Side-chain swaps in a nanobody against an Adlercreutzia nucleotidyltransferase domain

The starting design was a nanobody (VHH) with no settled way of sitting on its target, a nucleotidyltransferase domain-containing protein from uncultured Adlercreutzia sp. None of these binders was made or tested, and every structure and binding effect was computed.

Target sequence: MAKIEKRYPLSLSDEYLDRVIDSIVGAVDTEQIYVFGSYARGEETPASDLDLYVVTDDDRGRFKCMDDIAWALMWMDMPKDVLANTVEEFNTRRKTLSAVESMVDREGVLLYG

Starting nanobody: QVQLVESGGRLVQTGGSLRLSCAASGDTFNIVSMGWFRQAPGKEREFVAAIKWSGGNTYYADSVAGRFTISRDNAKNTVALQMNSLKPEDTAIYYCAAYGFTRGGRLINYWGQGTQVTVSS

This is the structural model for those sequences.
């Protein structure tokens, strides 16, 4: 029996997620976008944050990227968390059990890339 | 860690004007932007306007562009929404929102309790 992986819709339409992707990709040079946390595990409640991890080598730096992504997502009417890091940092930290990137690696749902 | 308090909501007539205010307190030095959302009866909450803390860039929903103006006072950690040419469809609870970095480097948003705006025909 094949294992069915949960992608979406969790509580978000394809159109909503496409707008999220377009907003992020329009804001920074984006390699990948993941959803992680409760939405990725199918455990979300109406109070849950949408946890987003953006892999980006944009040269403005990590915190400027996070700021610009958050600005591009100001239209979102739900709680959200935005993290970003470079390809190098993501690949390094995904092997570190205490790092959030290891959680993204284990349970993340790829939205883009 | 950040508390937001809205004020200024009331009953106004169509075509009227109203100014909402939102004061931020607590750990406010990590705020990067503030804005307003609204929720009409029976509808989902929708974005209204936002302003960057640094640089002052603004962004408006199409439904309010040209009628509403968002402004900030960084020294007082306040944001205001000037609403002109009000229509019955602007009737809603208006929520202040802020986005800021946590100590862990995450960017999260904070919400106020809301203030009621009612636009009568």
């Amino acid at each position: 029996m094949a294992k069915i992986e949960k992608r979406y819709p969790l509580s978000l339409s394809d159109e909503y997620l496409d707008r999220v992707i377009d907003s992020i990709v329009g804001a920074v040079d984006t390699e990948q976008i993941y959803v992680f946390g409760s939405y990725a595990r199918g455990e979300e409640t109406p109070a849950s944050d949408l946890d987003l991890y953006v892999v980006t080598d944009d040269d403005r730096g990590r915190f400027k990227c996070m700021d610009d992504i958050a600005w591009a997502l100001m239209w979102m009417d739900m709680p959200k968390d935005v993290l970003a890091n470079t390809v190098e940092e993501f690949n390094t930290r995904r092997k570190t059990l205490s790092a959030v990137e290891s959680m993204v690696d284990r349970e993340g749902v790829l939205l883009y890339g | 860690q950040v508390q937001l308090v809205e004020s200024g909501g009331r009953l106004v007539q169509t075509g009227g004007s109203l100014r909402l205010s939102c004061a931020a307190s607590g750990d406010t030095f990590n705020i990067v932007s503030m804005g307003w959302f609204r929720q009409a009866p029976g509808k989902e909450r929708e974005f209204v306007a936002a302003i960057k803390w640094s640089g002052g860039n603004t962004y408006y929903a199409d439904s309010v562009a040209g009628r509403f103006t968002i402004s900030r006072d960084n020294a007082k950690n306040t944001v205001a929404l000037q609403m002109n040419s009000l229509k019955p469809e602007d009737t809603a609870i208006y929520y202040c929102a802020a986005y800021g970095f946590t100590r862990g480097g995450r960017l999260i948003n904070y919400w106020g309790q809301g203030t009621q705006v009612t636009v009568s025909s």

Numbering runs sequentially along each chain and follows no antibody scheme. At each step a script made one or more swaps in the template, meaning the best nanobody so far.

Step 1. Four swaps came together: V32I in CDR1, A50M in CDR2, and R106I and L107S in CDR3. With the template unplaced, the old residues had no assignable contacts. Under these swaps, predicted affinity went down. The variant could not be placed reliably either, so there were no contacts to explain the loss, and the starting design remained the template.

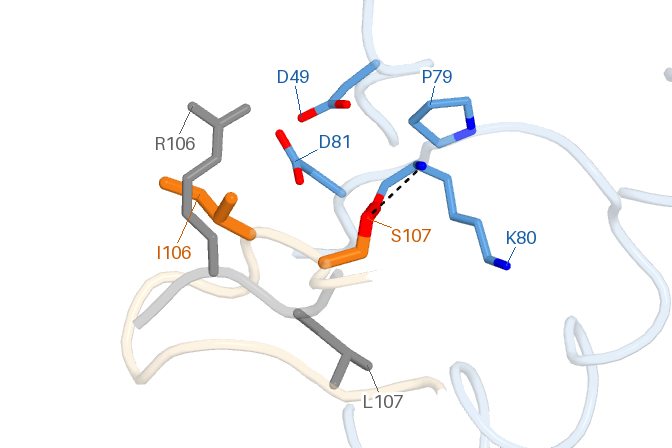
L107S and R106I near target D49, P79, K80 and D81, with the old binder laid onto the new pose, old side chains gray, new ones orange and target residues blue. Dashes in these pictures mark polar contacts in a single prediction; the discussion ignores those that don't recur across predictions.

Step 2. K52R exchanged one positive side chain for another in CDR2, where the lysine had no defined partner. After K52R, the computed affinity was higher, and the variant became the template. The nanobody now settled against a target helix, with R52 forming salt bridges to target D67 and D68 and lying against W71, despite the like charge of K64 nearby. Since lysine was also positive, the gain probably came from arginine's broad, flat guanidinium group, which can span two carboxylates and rest on an aromatic ring.

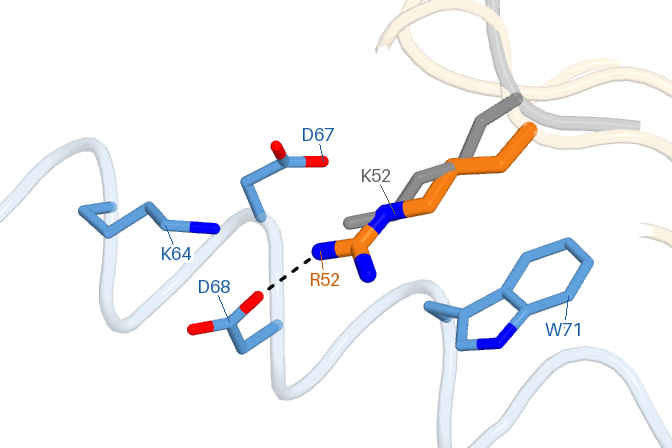
K52R with target K64, D67, D68 and W71.

Step 3. I51T put a smaller, polar residue in place of a CDR2 isoleucine that only grazed target W71. Predicted affinity after I51T stood level with that of the template, which was kept. The threonine made the same glancing contact, suggesting that this side chain contributed little to the interface.

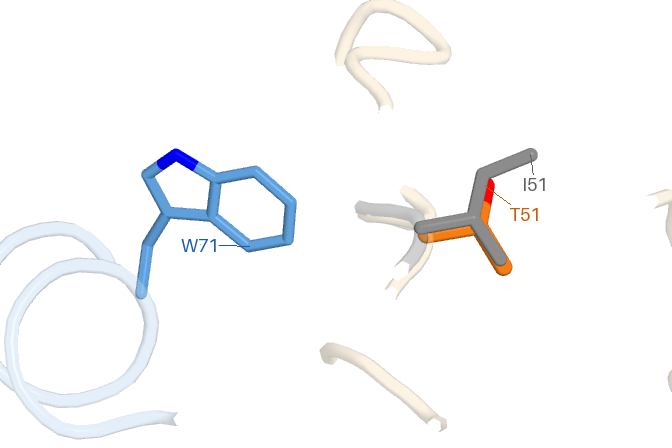
I51T with target W71.

Step 4. S33R replaced a small CDR1 serine that rested against target W71. After S33R, the binder showed a large predicted loss in affinity, and the swap was dropped. The model no longer gave a dependable placement. Although the target offered acidic residues nearby, a long arginine probably did not fit in the space beside the tryptophan.

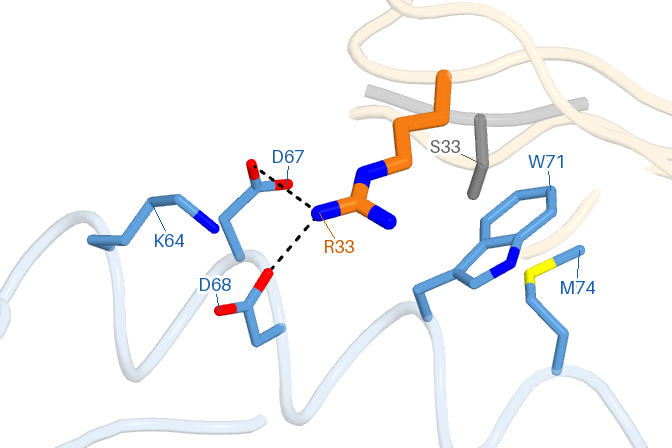
S33R with target K64, D67, D68, W71 and M74.

Step 5. R52L was paired with F101Y in CDR3. The arginine had bridged target D67 and D68 and leaned on W71, while the phenylalanine lay against target F63 and M66. Introducing the pair brought a steep decline in predicted binding, and neither was kept. The defined pose disappeared. Leucine could not form the salt bridges, and tyrosine brought a hydroxyl to a nonpolar patch, but their effects could not be separated.

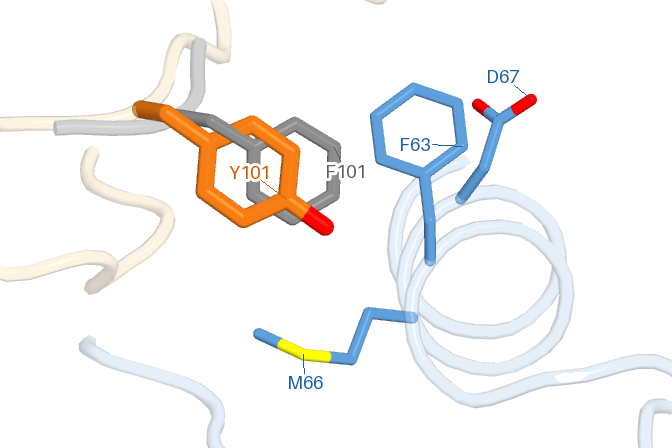
F101Y near target F63, M66 and D67, with the variant laid onto the earlier design's pose.

Step 6. I108R put a positive charge in CDR3, where the isoleucine had touched D81 on a target strand. Under I108R, computed affinity held steady, and the template stayed as it was. The arginine did form salt bridges with target D49 and D81. Perhaps the cost of stripping water from these charges cancelled what their pairing gained.

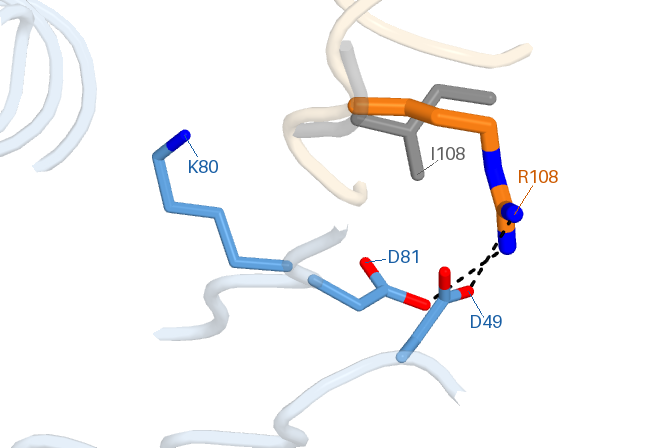
I108R with target D49, K80 and D81.

Step 7. R52H put a histidine in place of the arginine that contacted target D67, D68 and W71. After R52H, the predicted affinity was far lower, so the arginine stayed. The variant had no reliable position on the target. Histidine is flat but shorter and mostly neutral, and presumably could not engage both aspartates.

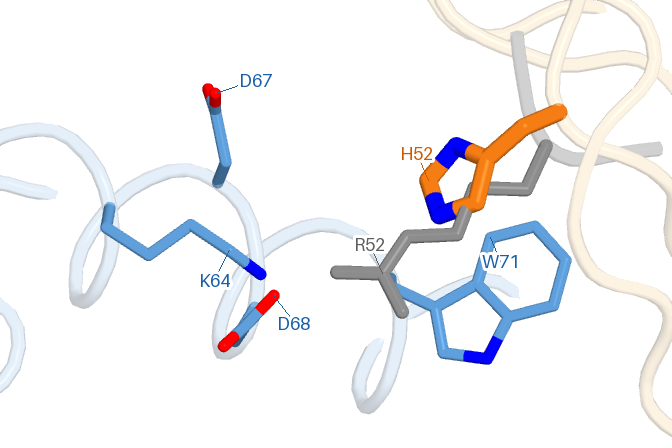
R52H with target K64, D67, D68 and W71.

Step 8. R52V replaced the same arginine, with its two salt bridges and tryptophan contact, by a short, branched hydrocarbon. Modelled affinity after R52V stood far below that of the template, and the swap was discarded. Again the pose was lost. Together with lysine, leucine and histidine, valine suggested that this site needed arginine's combination of reach, charge and shape.

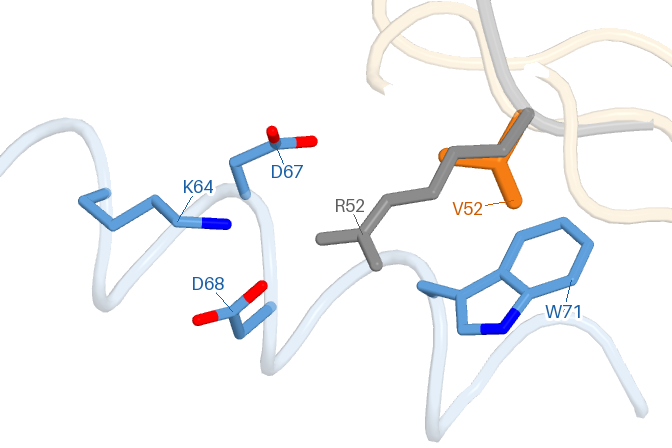
R52V near target K64, D67, D68 and W71, with the variant laid onto the earlier design's pose.

Step 9. A50V added two methyl groups to a CDR2 alanine nestled against target W71 and M74. After A50V, the binder showed a large loss in computed affinity, and the alanine was retained. No convincing complex emerged. Valine suited the nonpolar surroundings chemically, so the likely trouble was a lack of room for its branches.

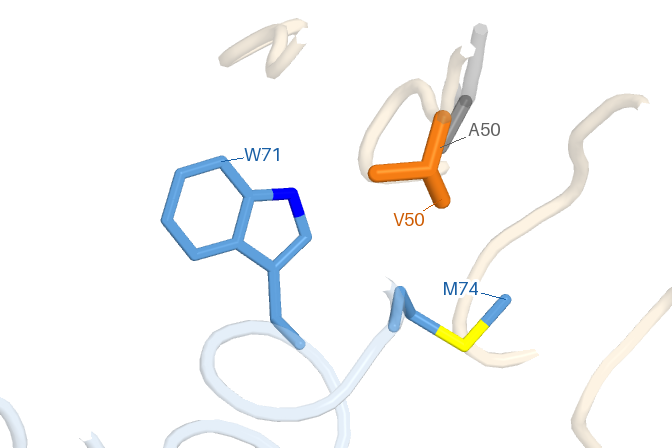
A50V with target W71 and M74.

Step 10. S33T added one methyl group to the CDR1 serine beside target W71. Introducing it gave an improvement in predicted binding, and this became the template. T33 kept the tryptophan contact. In CDR3, binder Y99 gained hydrogen bonds to the backbone of target M74 and M76 while leaving A70, and binder L107 lost touch with target M66. The methyl may have adjusted how the nanobody was seated, without the crowding suspected for arginine.

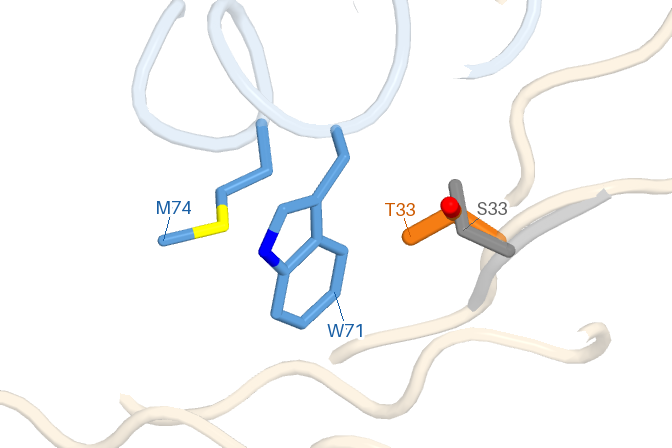
S33T with target W71 and M74.

Step 11. Y99L and I108K were made together in CDR3. The tyrosine had hydrogen-bonded to target K80 and the backbone of M74 and M76, also lying against M74 and K80; the isoleucine touched target D81. Under the pair, predicted affinity went up, and both were carried forward. L99 kept the nonpolar contacts without the hydrogen bonds, and K108 had no consistent partner. Binder V32 reached target A70 and W71, binder F101 traded target F63 for A70, and binder L107 lost a backbone hydrogen bond to target V82. Binder E44 also moved away from the like charge of target D77. A closer fit around A70 may have outweighed the lost bonds, though neither swap could be credited alone.

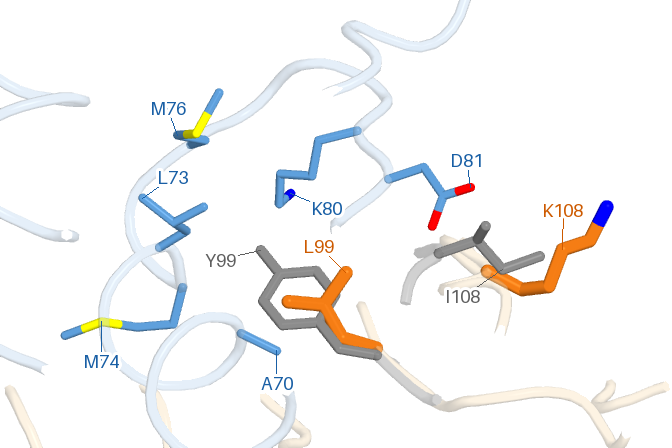
Y99L and I108K with target A70, M74, M76, K80 and D81.

Step 12. A50P and Y59I changed two CDR2 residues that both rested on target W71 and M74. After these swaps, the computed affinity was lower, and the template was unchanged. P50 kept both contacts, but I59 made no lasting one. Binder V32 came away from target D67, A70 and W71, although binder T33, L99 and F101 each picked up a contact. Losing the aromatic ring was a plausible cause, but proline's constraint on the backbone could also have mattered.

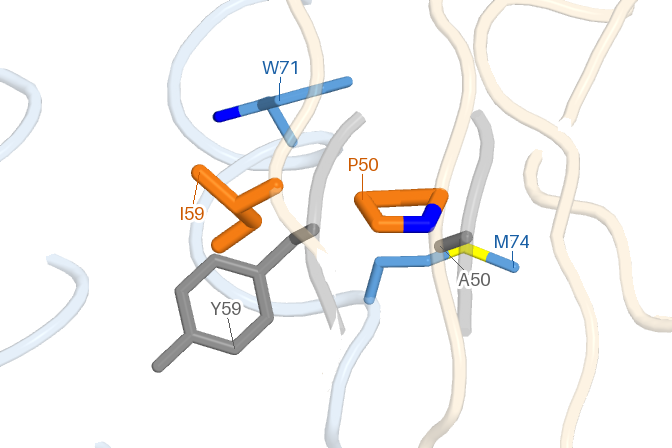
A50P and Y59I with target W71 and M74.

Step 13. V32S, N57D, F101L and N109D spanned all three CDRs. The valine had touched target D67, A70 and W71, the CDR2 asparagine W71, and the phenylalanine M66 and A70, while the CDR3 asparagine hydrogen-bonded to target K80. Predicted affinity after these swaps stood above that of the template, and all four were kept. S32 hydrogen-bonded to target D67, D57 stayed against W71, and L101 lay against F63 and M66. D109 held the backbone of target K80, formed a salt bridge with its side chain and touched P79, though it sat near the like-charged D49. Binder L99, R106 and L107 gained target A70, L83 and I69 respectively, while L107 left D81. Better polar pairing and closer nonpolar contact may both have helped, in unknown shares.

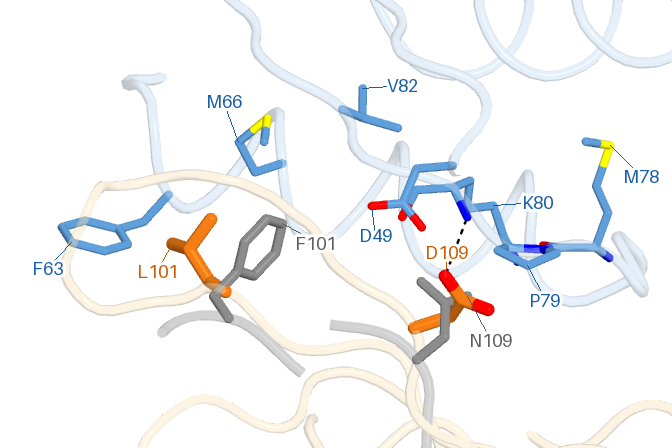
N109D and F101L with target D49, F63, M66, P79 and K80.

Step 14. T33S removed the methyl from the CDR1 threonine against target W71. After T33S, the binder showed parity with the template in predicted affinity, and T33 stayed. The serine touched both W71 and M74 of the target. The earlier advantage of threonine therefore seemed to depend on surrounding residues, several of which had since changed.

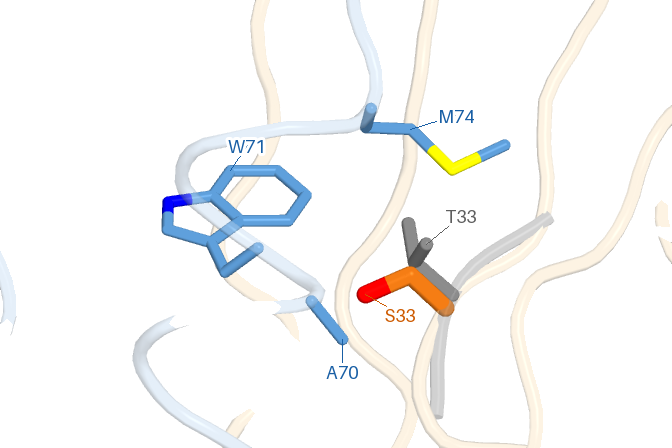
T33S with target A70, W71 and M74.

Step 15. S54N enlarged a CDR2 serine that just brushed target D67. Introducing it produced no real shift in modelled binding, and it was not adopted. The asparagine skimmed target F63 instead, as might be expected of a position on the rim of the interface.

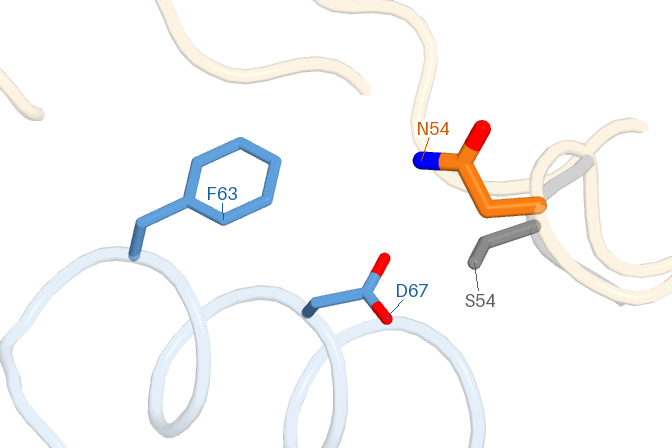
S54N with target F63 and D67.

Step 16. A50G, R52T and Y59F in CDR2 were combined with G105L in CDR3. The alanine and tyrosine had lain against target W71 and M74, the arginine bridged D67 and D68 beside W71, and the glycine's backbone hydrogen-bonded to target R62. Under these swaps, predicted affinity went down sharply, and none was kept. G50 hardly reached W71, T52 and F59 touched only that residue, and binder D57 lost it. L105 met target R62 and F63 but without the hydrogen bond. The missing salt bridges fitted the earlier losses at position 52, although the other swaps may have contributed.

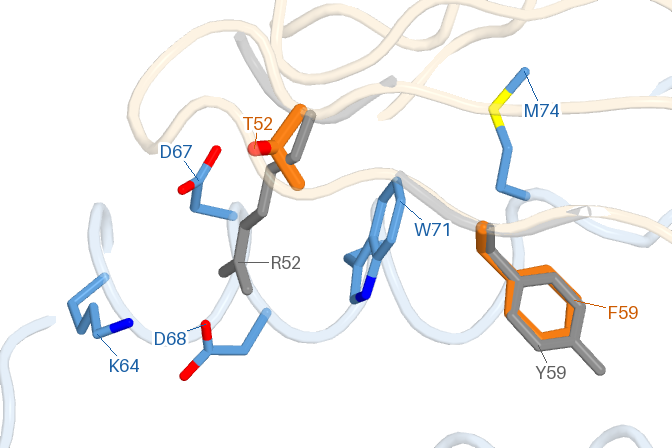
R52T and Y59F with target K64, D67, D68, W71 and M74.

The best design was the template from step 13, carrying V32S, S33T, K52R, N57D, Y99L, F101L, I108K and N109D. It had a confidently modelled interface and was predicted to bind far better than the start.

Final nanobody: QVQLVESGGRLVQTGGSLRLSCAASGDTFNISTMGWFRQAPGKEREFVAAIRWSGGDTYYADSVAGRFTISRDNAKNTVALQMNSLKPEDTAIYYCAALGLTRGGRLKDYWGQGTQVTVSS

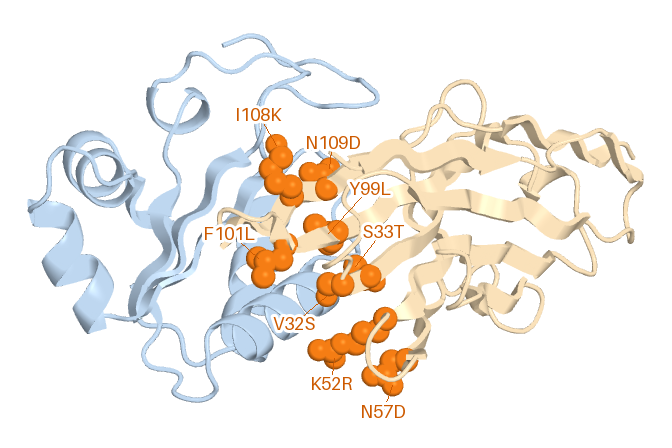
The whole final complex, with the target pale blue, the binder pale orange and the side chains that differ from the start as orange spheres.

Against this target, the predictions favored above all an arginine at binder position 52, pairing with target D67 and D68 beside W71. Around that tryptophan they favored serine or threonine at binder position 33, alanine at 50 and, less certainly, an aromatic ring at 59. Binder framework residues F37, F47 and W111 covered the adjoining target loop from M74 to D77, and binder R45 hydrogen-bonded to the backbone of D77.

In CDR3, the favored design set leucines at 99, 101 and 107 against the nonpolar surface formed by target F63, M66, I69, A70 and V82, with L107 also bonding to the V82 backbone. Polar partners completed the fit: binder S32 with target D67, R106 with D81, K108 with D49 and D109 with K80. None of these was tested alone, and added salt bridges did not always raise predicted affinity. Binder positions 51 and 54 tolerated the swaps tried. The predictions argued most strongly against replacing R52 or crowding target W71 with a long side chain at 33 or a branched one at 50.